Student: The target is the CobE/GbiG C-terminal domain-containing protein from Acetobacter orientalis: MSVVVGFGWRSGASSATALALLRTVMGHYAVQKLDMLALPDFKQHDRVAQELALCCGMGVVWVTKQSMAVVQPLCLTYSASVAQKVGVASVAEACALVVAGAGGRLYGPRMVQGGVTCALAQGV

The starting minibinder is: NPMEEFKKAVKKVAKELIKKYGLNLKIAAMDFEYDEDNGVTTLALELKNLTTGRYMDIDFPMTYTVKQLKELFIKDVIGFLEEDEKVTKALQ

Co-folded model of the target and the binder:
């Protein structure tokens, strides 16, 4: 089974906060190893996205908004403000689910810290 | 403390409206965040739908009046519950 991490973040967030949140989320679900990093493709040129892609030492998949929309029914969290701004109600959860693939499941709802959201999904 | 007062106002509005409309929701979390895109501090209210186990959040700008808090809560919760019912049926 693969473990996929997905992220979303607001302007002004830092990759240091994202990594700290990731450690918290991994501890919460007792996950020791991650296999893939799933990031929103509309953030490709964002400094946080680039720093995470370089720092994490795992395969990175850039997730389209269209792919996120397909998995929204499987997400555990609906964010009204994100839906209004971005057009999908969950970014971190959707990114993780898209990359986890068909039959993948979230470990739980995304967690939030310092403007960063983080979710884990288990692939088949 | 204006942040604590705002947090109490949002909590009061949420609890009152949940009770008034008999909603099977509970408050799961409340956290302040700075929205750099709009230059405003917001309170993120997270709610759990106890029927479906799904969550939603609502971002309340600290600039909102009590009337605006109630209006936003009602609008976003109705949208969430309708979407959550559709998803539940689709997964059956």
């Amino acid at each position: 089974m693969s473990v996929v991490v997905g992220f979303g973040w607001r302007s002004g967030a830092s990759s240091a906060t994202a990594l700290a949140l990731l450690r918290t989320v991994m501890g919460h679900y007792a996950v020791q190893k991650l296999d893939m990093l799933a990031l929103p493709d509309f953030k490709q040129h964002d400094r946080v996205a680039q720093e995470l892609a370089l720092c994490c030492g795992m395969g990175v998949v850039w997730v389209t908004k269209q792919s996120m929309a397909v998995v929204q029914p499987l997400c555990l969290t609906y964010s009204a403000s994100v839906a209004q701004k971005v057009g999908v109600a969950s970014v971190a959860e959707a990114c993780a689910l898209v990359v986890a693939g068909a039959g993948g499941r979230l470990y739980g709802p995304r967690m939030v810290q310092g403007g960063v959201t983080c979710a884990l999904a288990q692939g088949v | 403390n204006p942040m604590e007062e705002f947090k109490k106002a949002v909590k009061k509005v949420a609890k009152e409206l949940i009770k008034k409309y008999g909603l099977n929701l509970k408050i799961a979390a409340m956290d302040f965040e700075y929205d750099e895109d709009n230059g405003v501090t917001t309170l993120a209210l997270e709610l759990k739908n106890l029927t479906t186990g799904r969550y939603m959040d609502i971002d309340f700008p600290m600039t909102y009046t009590v009337k605006q808090l109630k209006e936003l809560f009602i609008k976003d919760v109705i949208g969430f519950l309708e979407e959550d019912e559709k998803v539940t049926k689709a997964l059956q």

Every gain, loss or tie discussed here, like every structure, is computed rather than measured.

The binder's Arg54, on strand 3, hydrogen-bonds to the backbone of target Pro73 and Cys75. Is R54E an improvement or a regression?

Tutor: A predicted regression, so the starting design remains the reference. The mutant cannot be placed reliably. Glutamate probably fails to replace arginine as a donor to backbone carbonyls.

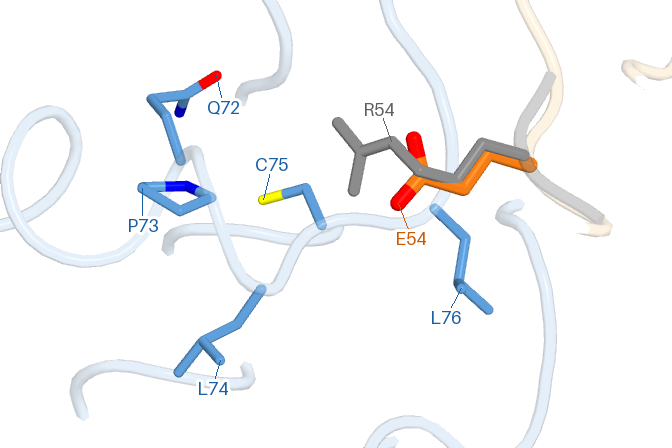
R54E is overlaid on the reference pose, with the old side chain gray, the new one orange and target Gln72 to Leu76 blue. In every panel, a dashed line is a polar contact in that particular model; only those that persist from model to model count as bonds in the text.

Student: Binder Tyr55 pairs its backbone with target Leu76 and Tyr78 and rests against Thr77 and Pro109. How does Y55V affect affinity?

Tutor: Predicted affinity decreases, and no dependable binding arrangement emerges. Losing the ring's packing may be costly in this reference.

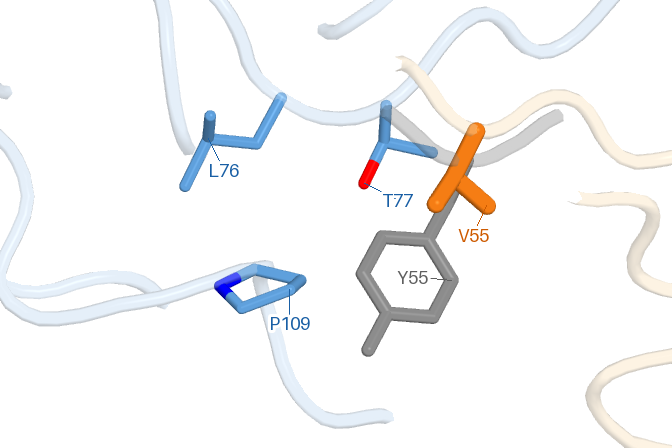
Y55V is shown beside target Leu76, Thr77 and Pro109.

Student: Does binding rise when R54F replaces that backbone-binding arginine with a ring?

Tutor: No, it is predicted to fall, with the pose uncertain. Phenylalanine's side chain cannot donate hydrogen bonds either, which may explain both losses.

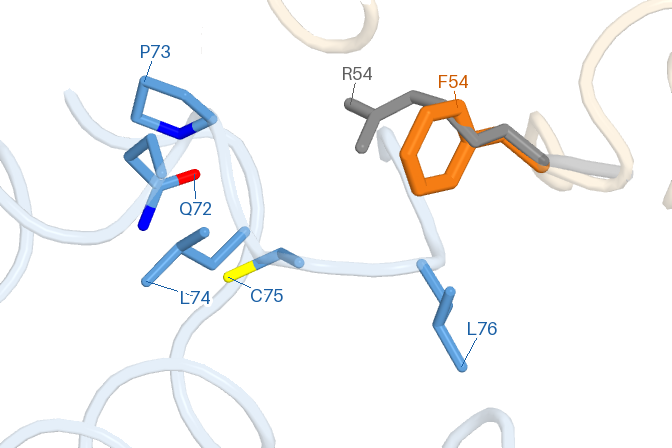
R54F is overlaid on the reference pose near target Pro73 and Cys75.

Student: Binder Asp76, on helix 2, touches target Ala80. What should D76L do to complex formation?

Tutor: It is predicted to leave it unaffected. Leucine touches the same alanine, suggesting that this contact needs no negative charge.

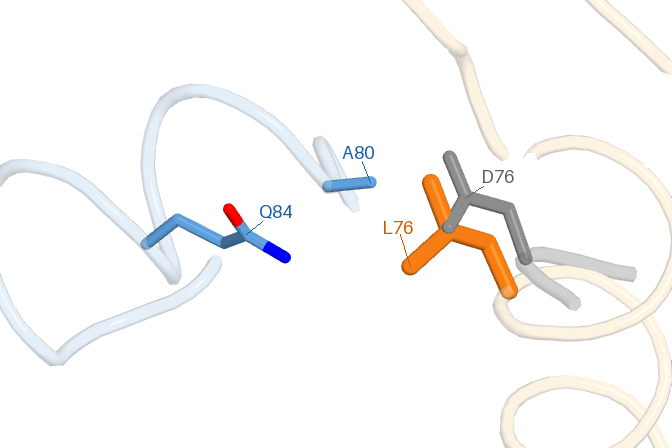
D76L is shown with target Ala80 and Gln84.

Student: Binder Asp31, on strand 1, has no lasting target contact. Up, down or flat after D31Y?

Tutor: Predicted binding goes up, and this mutant becomes the reference. Tyrosine hydrogen-bonds to target Arg110 and packs against Val112, apparently spanning a gap that aspartate cannot.

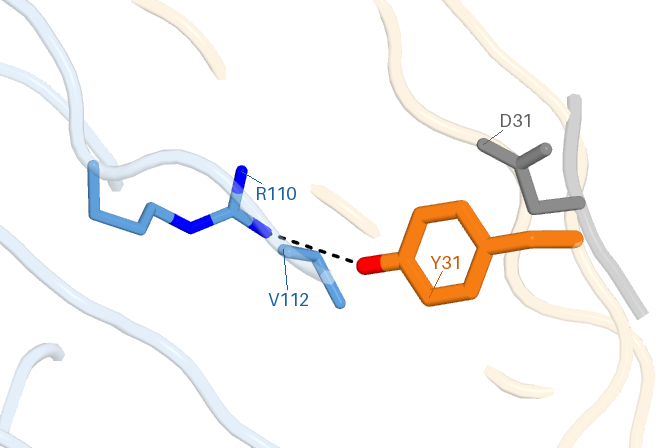
D31Y is shown with target Arg110 and Val112.

Student: Back at the aspartate touching target Ala80, what does D76K do to the strength of the complex?

Tutor: It greatly weakens the modelled complex, leaving no trustworthy pose. Since leucine is tolerated, the positive charge is a likelier cause than losing the acid.

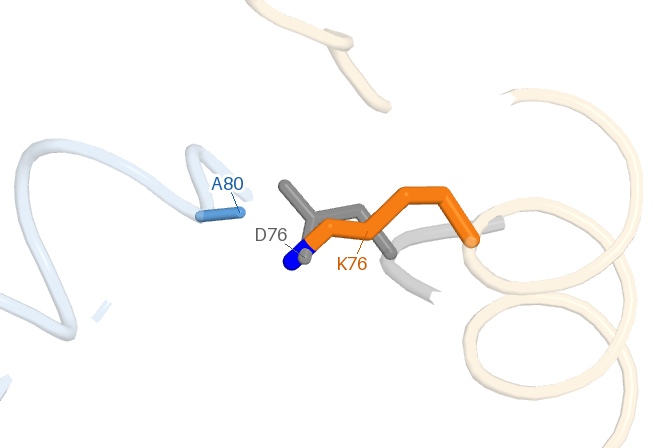
D76K is shown beside target Ala80.

Student: Binder Asp57, on strand 3, pairs its backbone with target Tyr78 and Ala80, hydrogen-bonds to Ser79 and forms a salt bridge with Arg110. Is D57V an improvement or a regression?

Tutor: A large predicted improvement, and the new reference. Valine keeps the backbone pairing and packs against target Ser79, although the polar side-chain bonds go and binder Glu83 leaves target Tyr78. Valine's preference for strands plausibly steadies the pairing, and it costs less to shield from water.

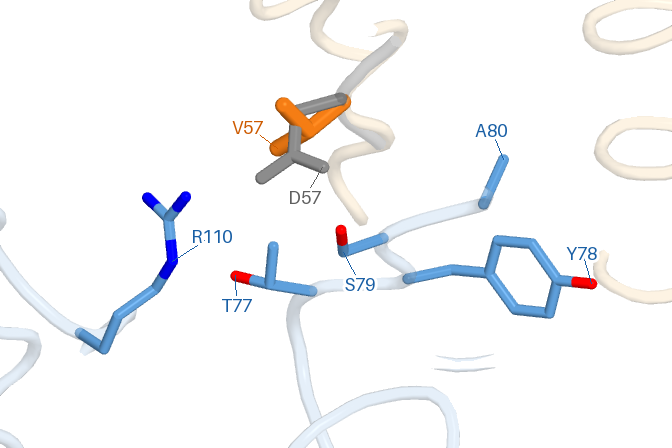
D57V is shown with target Thr77 to Ala80 and Arg110.

Student: Binder Glu36, in a loop, touches target Ser11 and hydrogen-bonds to the Gly12 backbone. How does E36Y affect affinity?

Tutor: No discernible effect is predicted, so the reference stands. Tyrosine lies against both residues, perhaps offsetting the lost hydrogen bond and binder Glu33's lost packing against target Arg10.

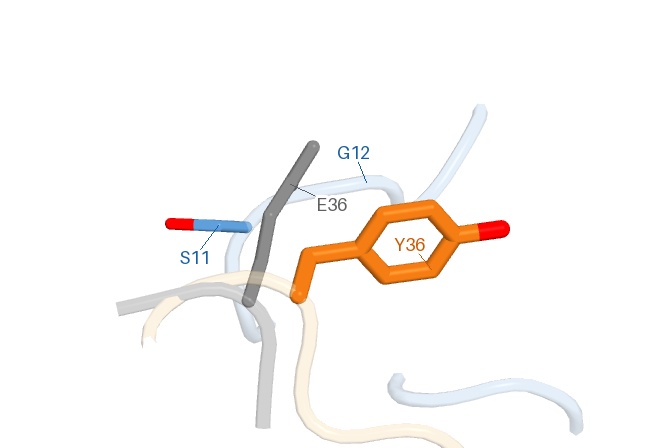
E36Y is shown beside target Ser11 and Gly12.

Student: Binder Val57 pairs with the target strand and touches its Ser79. Does binding rise after V57H?

Tutor: No, predicted binding falls sharply. Histidine keeps those contacts and hydrogen-bonds to target Arg110, while binder Tyr31 loses its bond to that arginine. Competition may contribute, along with a weaker strand preference.

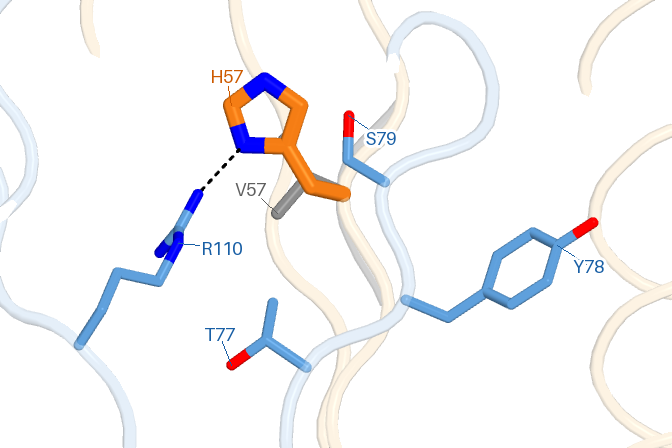
V57H is shown with target Ser79 and Arg110.

Student: Binder Met56, on strand 3, only grazes target Tyr78. What should M56A do to complex formation?

Tutor: It is predicted to favor it, and the mutation is carried forward. Alanine also makes little contact, but binder Glu83 regains its packing against target Tyr78. Trimming the side chain may give helix 2 room to settle.

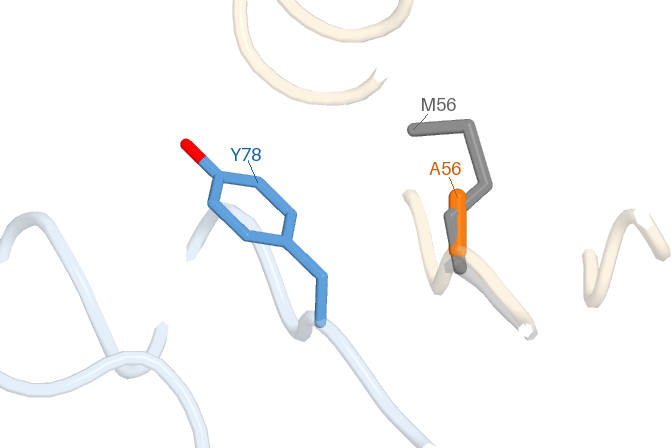
M56A is shown beside target Tyr78.

Student: Returning to the loop glutamate by target Ser11 and Gly12, is binding up, down or flat after E36R?

Tutor: Flat, by prediction. Arginine rests against both residues, so charge seems to matter little here.

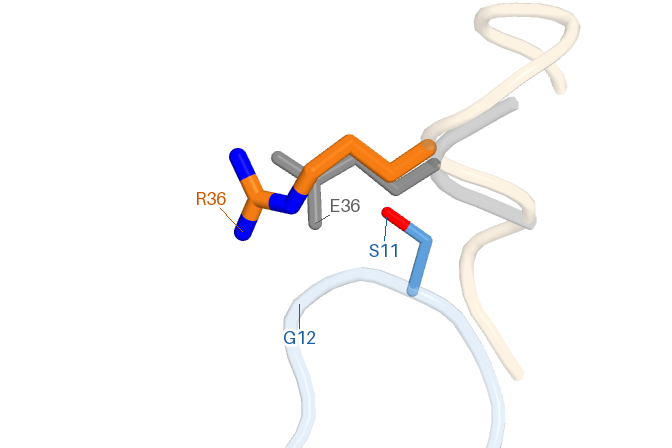
E36R is shown with target Ser11 and Gly12.

Student: Y55T removes the ring lying against target Thr77 and Pro109. What happens to the strength of the complex?

Tutor: Nothing notable is predicted, and tyrosine stays. Threonine loses that packing but preserves the backbone pairing, so the ring appears dispensable in this reference. Valine's poorer showing could reflect its different background or its lack of a hydroxyl; the contacts don't settle it.

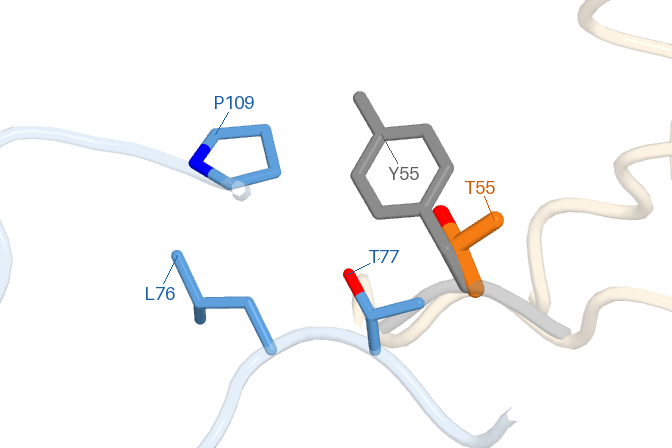
Y55T is shown with target Leu76, Thr77 and Pro109.

Student: Binder Tyr31 contacts target Arg110 and Val112. On helix 2, Asp76 touches target Ala80 and Gly79 skims target Tyr78. Are Y31W, D76W and G79V together an improvement or a regression?

Tutor: A large predicted regression. Binder Trp31 keeps target Val112 but loses the Arg110 bond. Binder Trp76 meets target Tyr78, Ala80 and Gln84, binder Val79 meets that same tyrosine, and binder Asp59 stops packing against target Ser81. Crowding or the lost bond could be responsible, but no single mutation can be blamed.

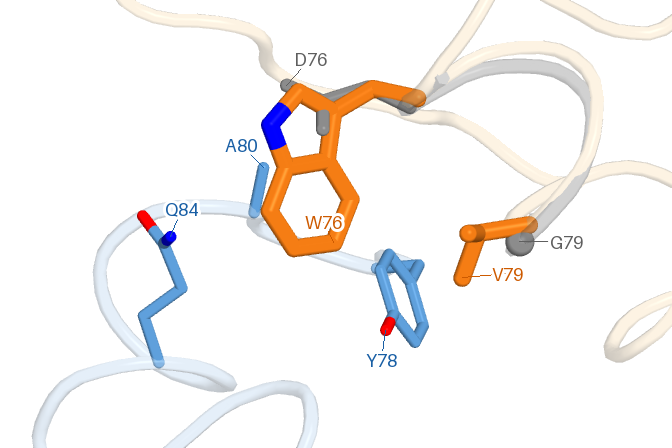
D76W and G79V are shown with target Tyr78, Ala80 and Gln84.

Student: How does V57Q, at the strand valine against target Ser79, affect affinity?

Tutor: Computed affinity decreases. Glutamine retains the contacts and adds a hydrogen bond to target Arg110. Aspartate, histidine and glutamine all engage that arginine yet trail valine, suggesting that a compact, strand-favoring side chain matters more.

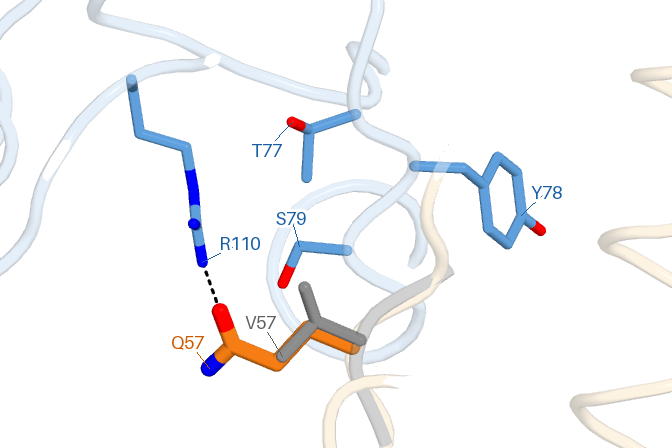
V57Q is shown with target Ser79 and Arg110.

Student: Binder Glu33, on strand 1, forms a salt bridge with target Arg10, while binder Val57 and Asp59 contact target Ser79 and Ser81, respectively. Does binding rise with E33D, V57W and D59L?

Tutor: No, it is predicted to fall steeply, and the binder's placement becomes unclear. A shorter acid, a bulky ring and a lost hydrogen-bonding group could each hurt, but their effects cannot be separated.

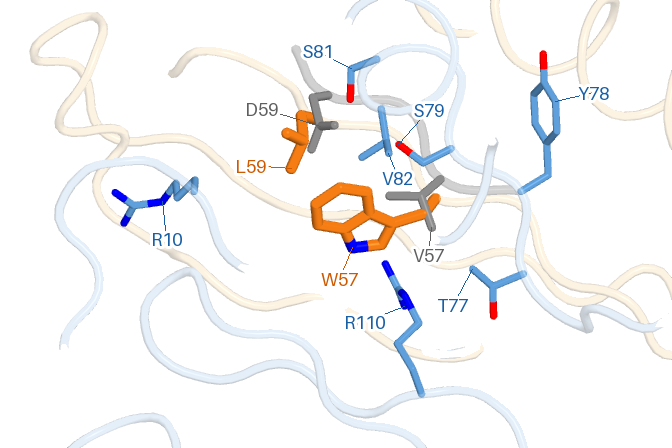
V57W and D59L are shown with target Arg10, Ser79, Ser81 and Arg110.

Student: Binder Gly79 hardly reaches target Tyr78. What should G79Y do to complex formation?

Tutor: It is expected to make little difference. Tyrosine packs against target Ala80, but binder Val57 loses its backbone bond to that residue, so the changes may cancel.

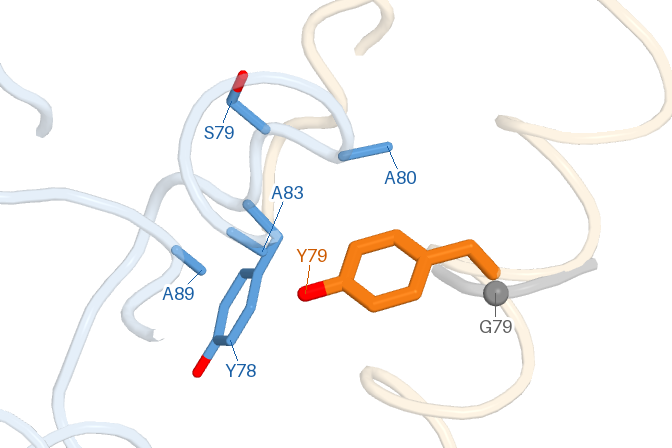
G79Y is shown with target Tyr78, Ser79 and Ala80.

Student: Binder Glu36 contacts target Ser11 and Gly12. On helix 2, Glu83 touches target Tyr78, and Leu91 has no persistent target partner. Up, down or flat after E36Y, E83W and L91N?

Tutor: Predicted binding goes up, and all three enter the reference. Binder Tyr36 rests on target Ser11 and Gly12, and binder Trp83 spreads across target Cys75, Thr77, Tyr78 and Ala89. Binder Asn91 hydrogen-bonds to the backbone of target Pro73, which binder Ala90 now touches, though binder Asp59 loses its packing against target Ser81. E36Y alone is neutral in an earlier reference, so the helix mutations probably drive the gain, but neither is isolated.

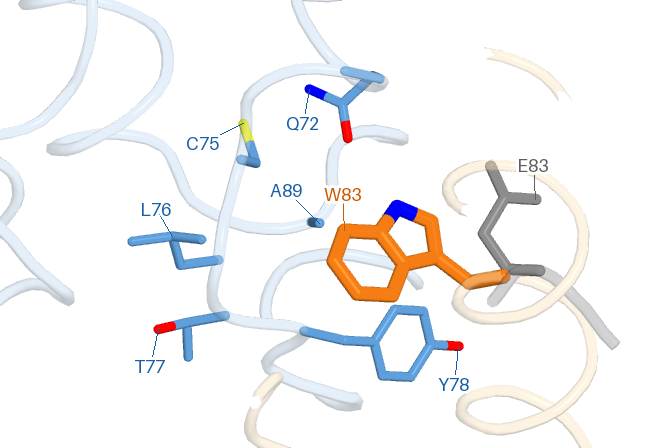
E83W is shown with target Cys75, Thr77, Tyr78 and Ala89.

Student: Y36F removes the hydroxyl from the ring against target Ser11 and Gly12. What does it do to the strength of the complex?

Tutor: Nothing notable in the prediction, so tyrosine stays. Phenylalanine packs similarly, suggesting that the hydroxyl adds little, although binder Glu33 loses a hydrogen bond to the backbone of target Gly115.

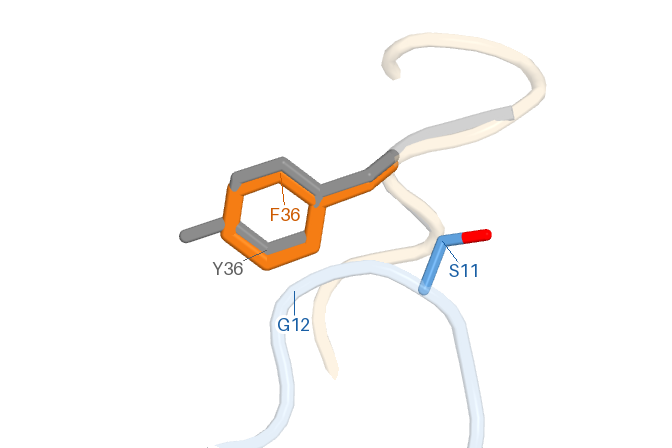
Y36F is shown beside target Ser11 and Gly12.

Student: Which design comes out best overall?

Tutor: The one carrying D31Y, E36Y, M56A, D57V, E83W and L91N, which has a confidently modelled interface and is predicted to bind far better than the start: NPMEEFKKAVKKVAKELIKKYGLNLKIAAMYFEYDYDNGVTTLALELKNLTTGRYAVIDFPMTYTVKQLKELFIKDVIGFLEWDEKVTKANQ

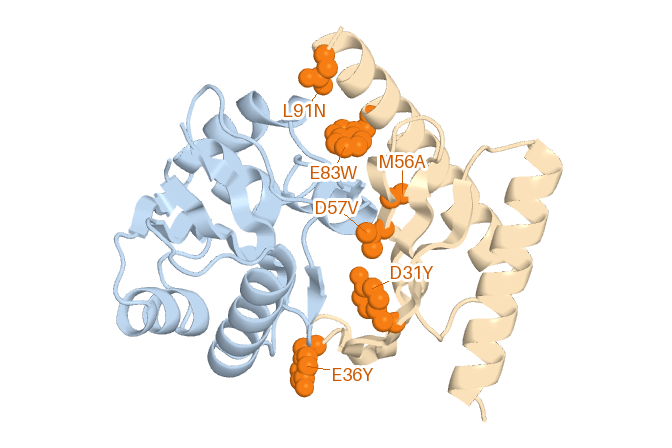
The final complex shows the target in pale blue and the binder in pale orange, with side chains that differ from the start as orange spheres.

Student: What does this target want from a binder?

Tutor: The predictions favor a strand whose positions 55 and 57 pair with the backbone of target Leu76, Tyr78 and Ala80, with arginine at binder position 54, a small residue at 56 and valine at 57. Around it, they favor tyrosine at 31 reaching target Arg110 and Val112, and tryptophan at 83 together with asparagine at 91. The best design also retains acids facing target Arg10, Lys85 and Arg110, while binder position 36 accepts either charge or a ring.

They argue against glutamate or phenylalanine at 54, lysine at 76, polar replacements at 57 even when these add a hydrogen bond, and enlarging 31, 76 and 79 all at once.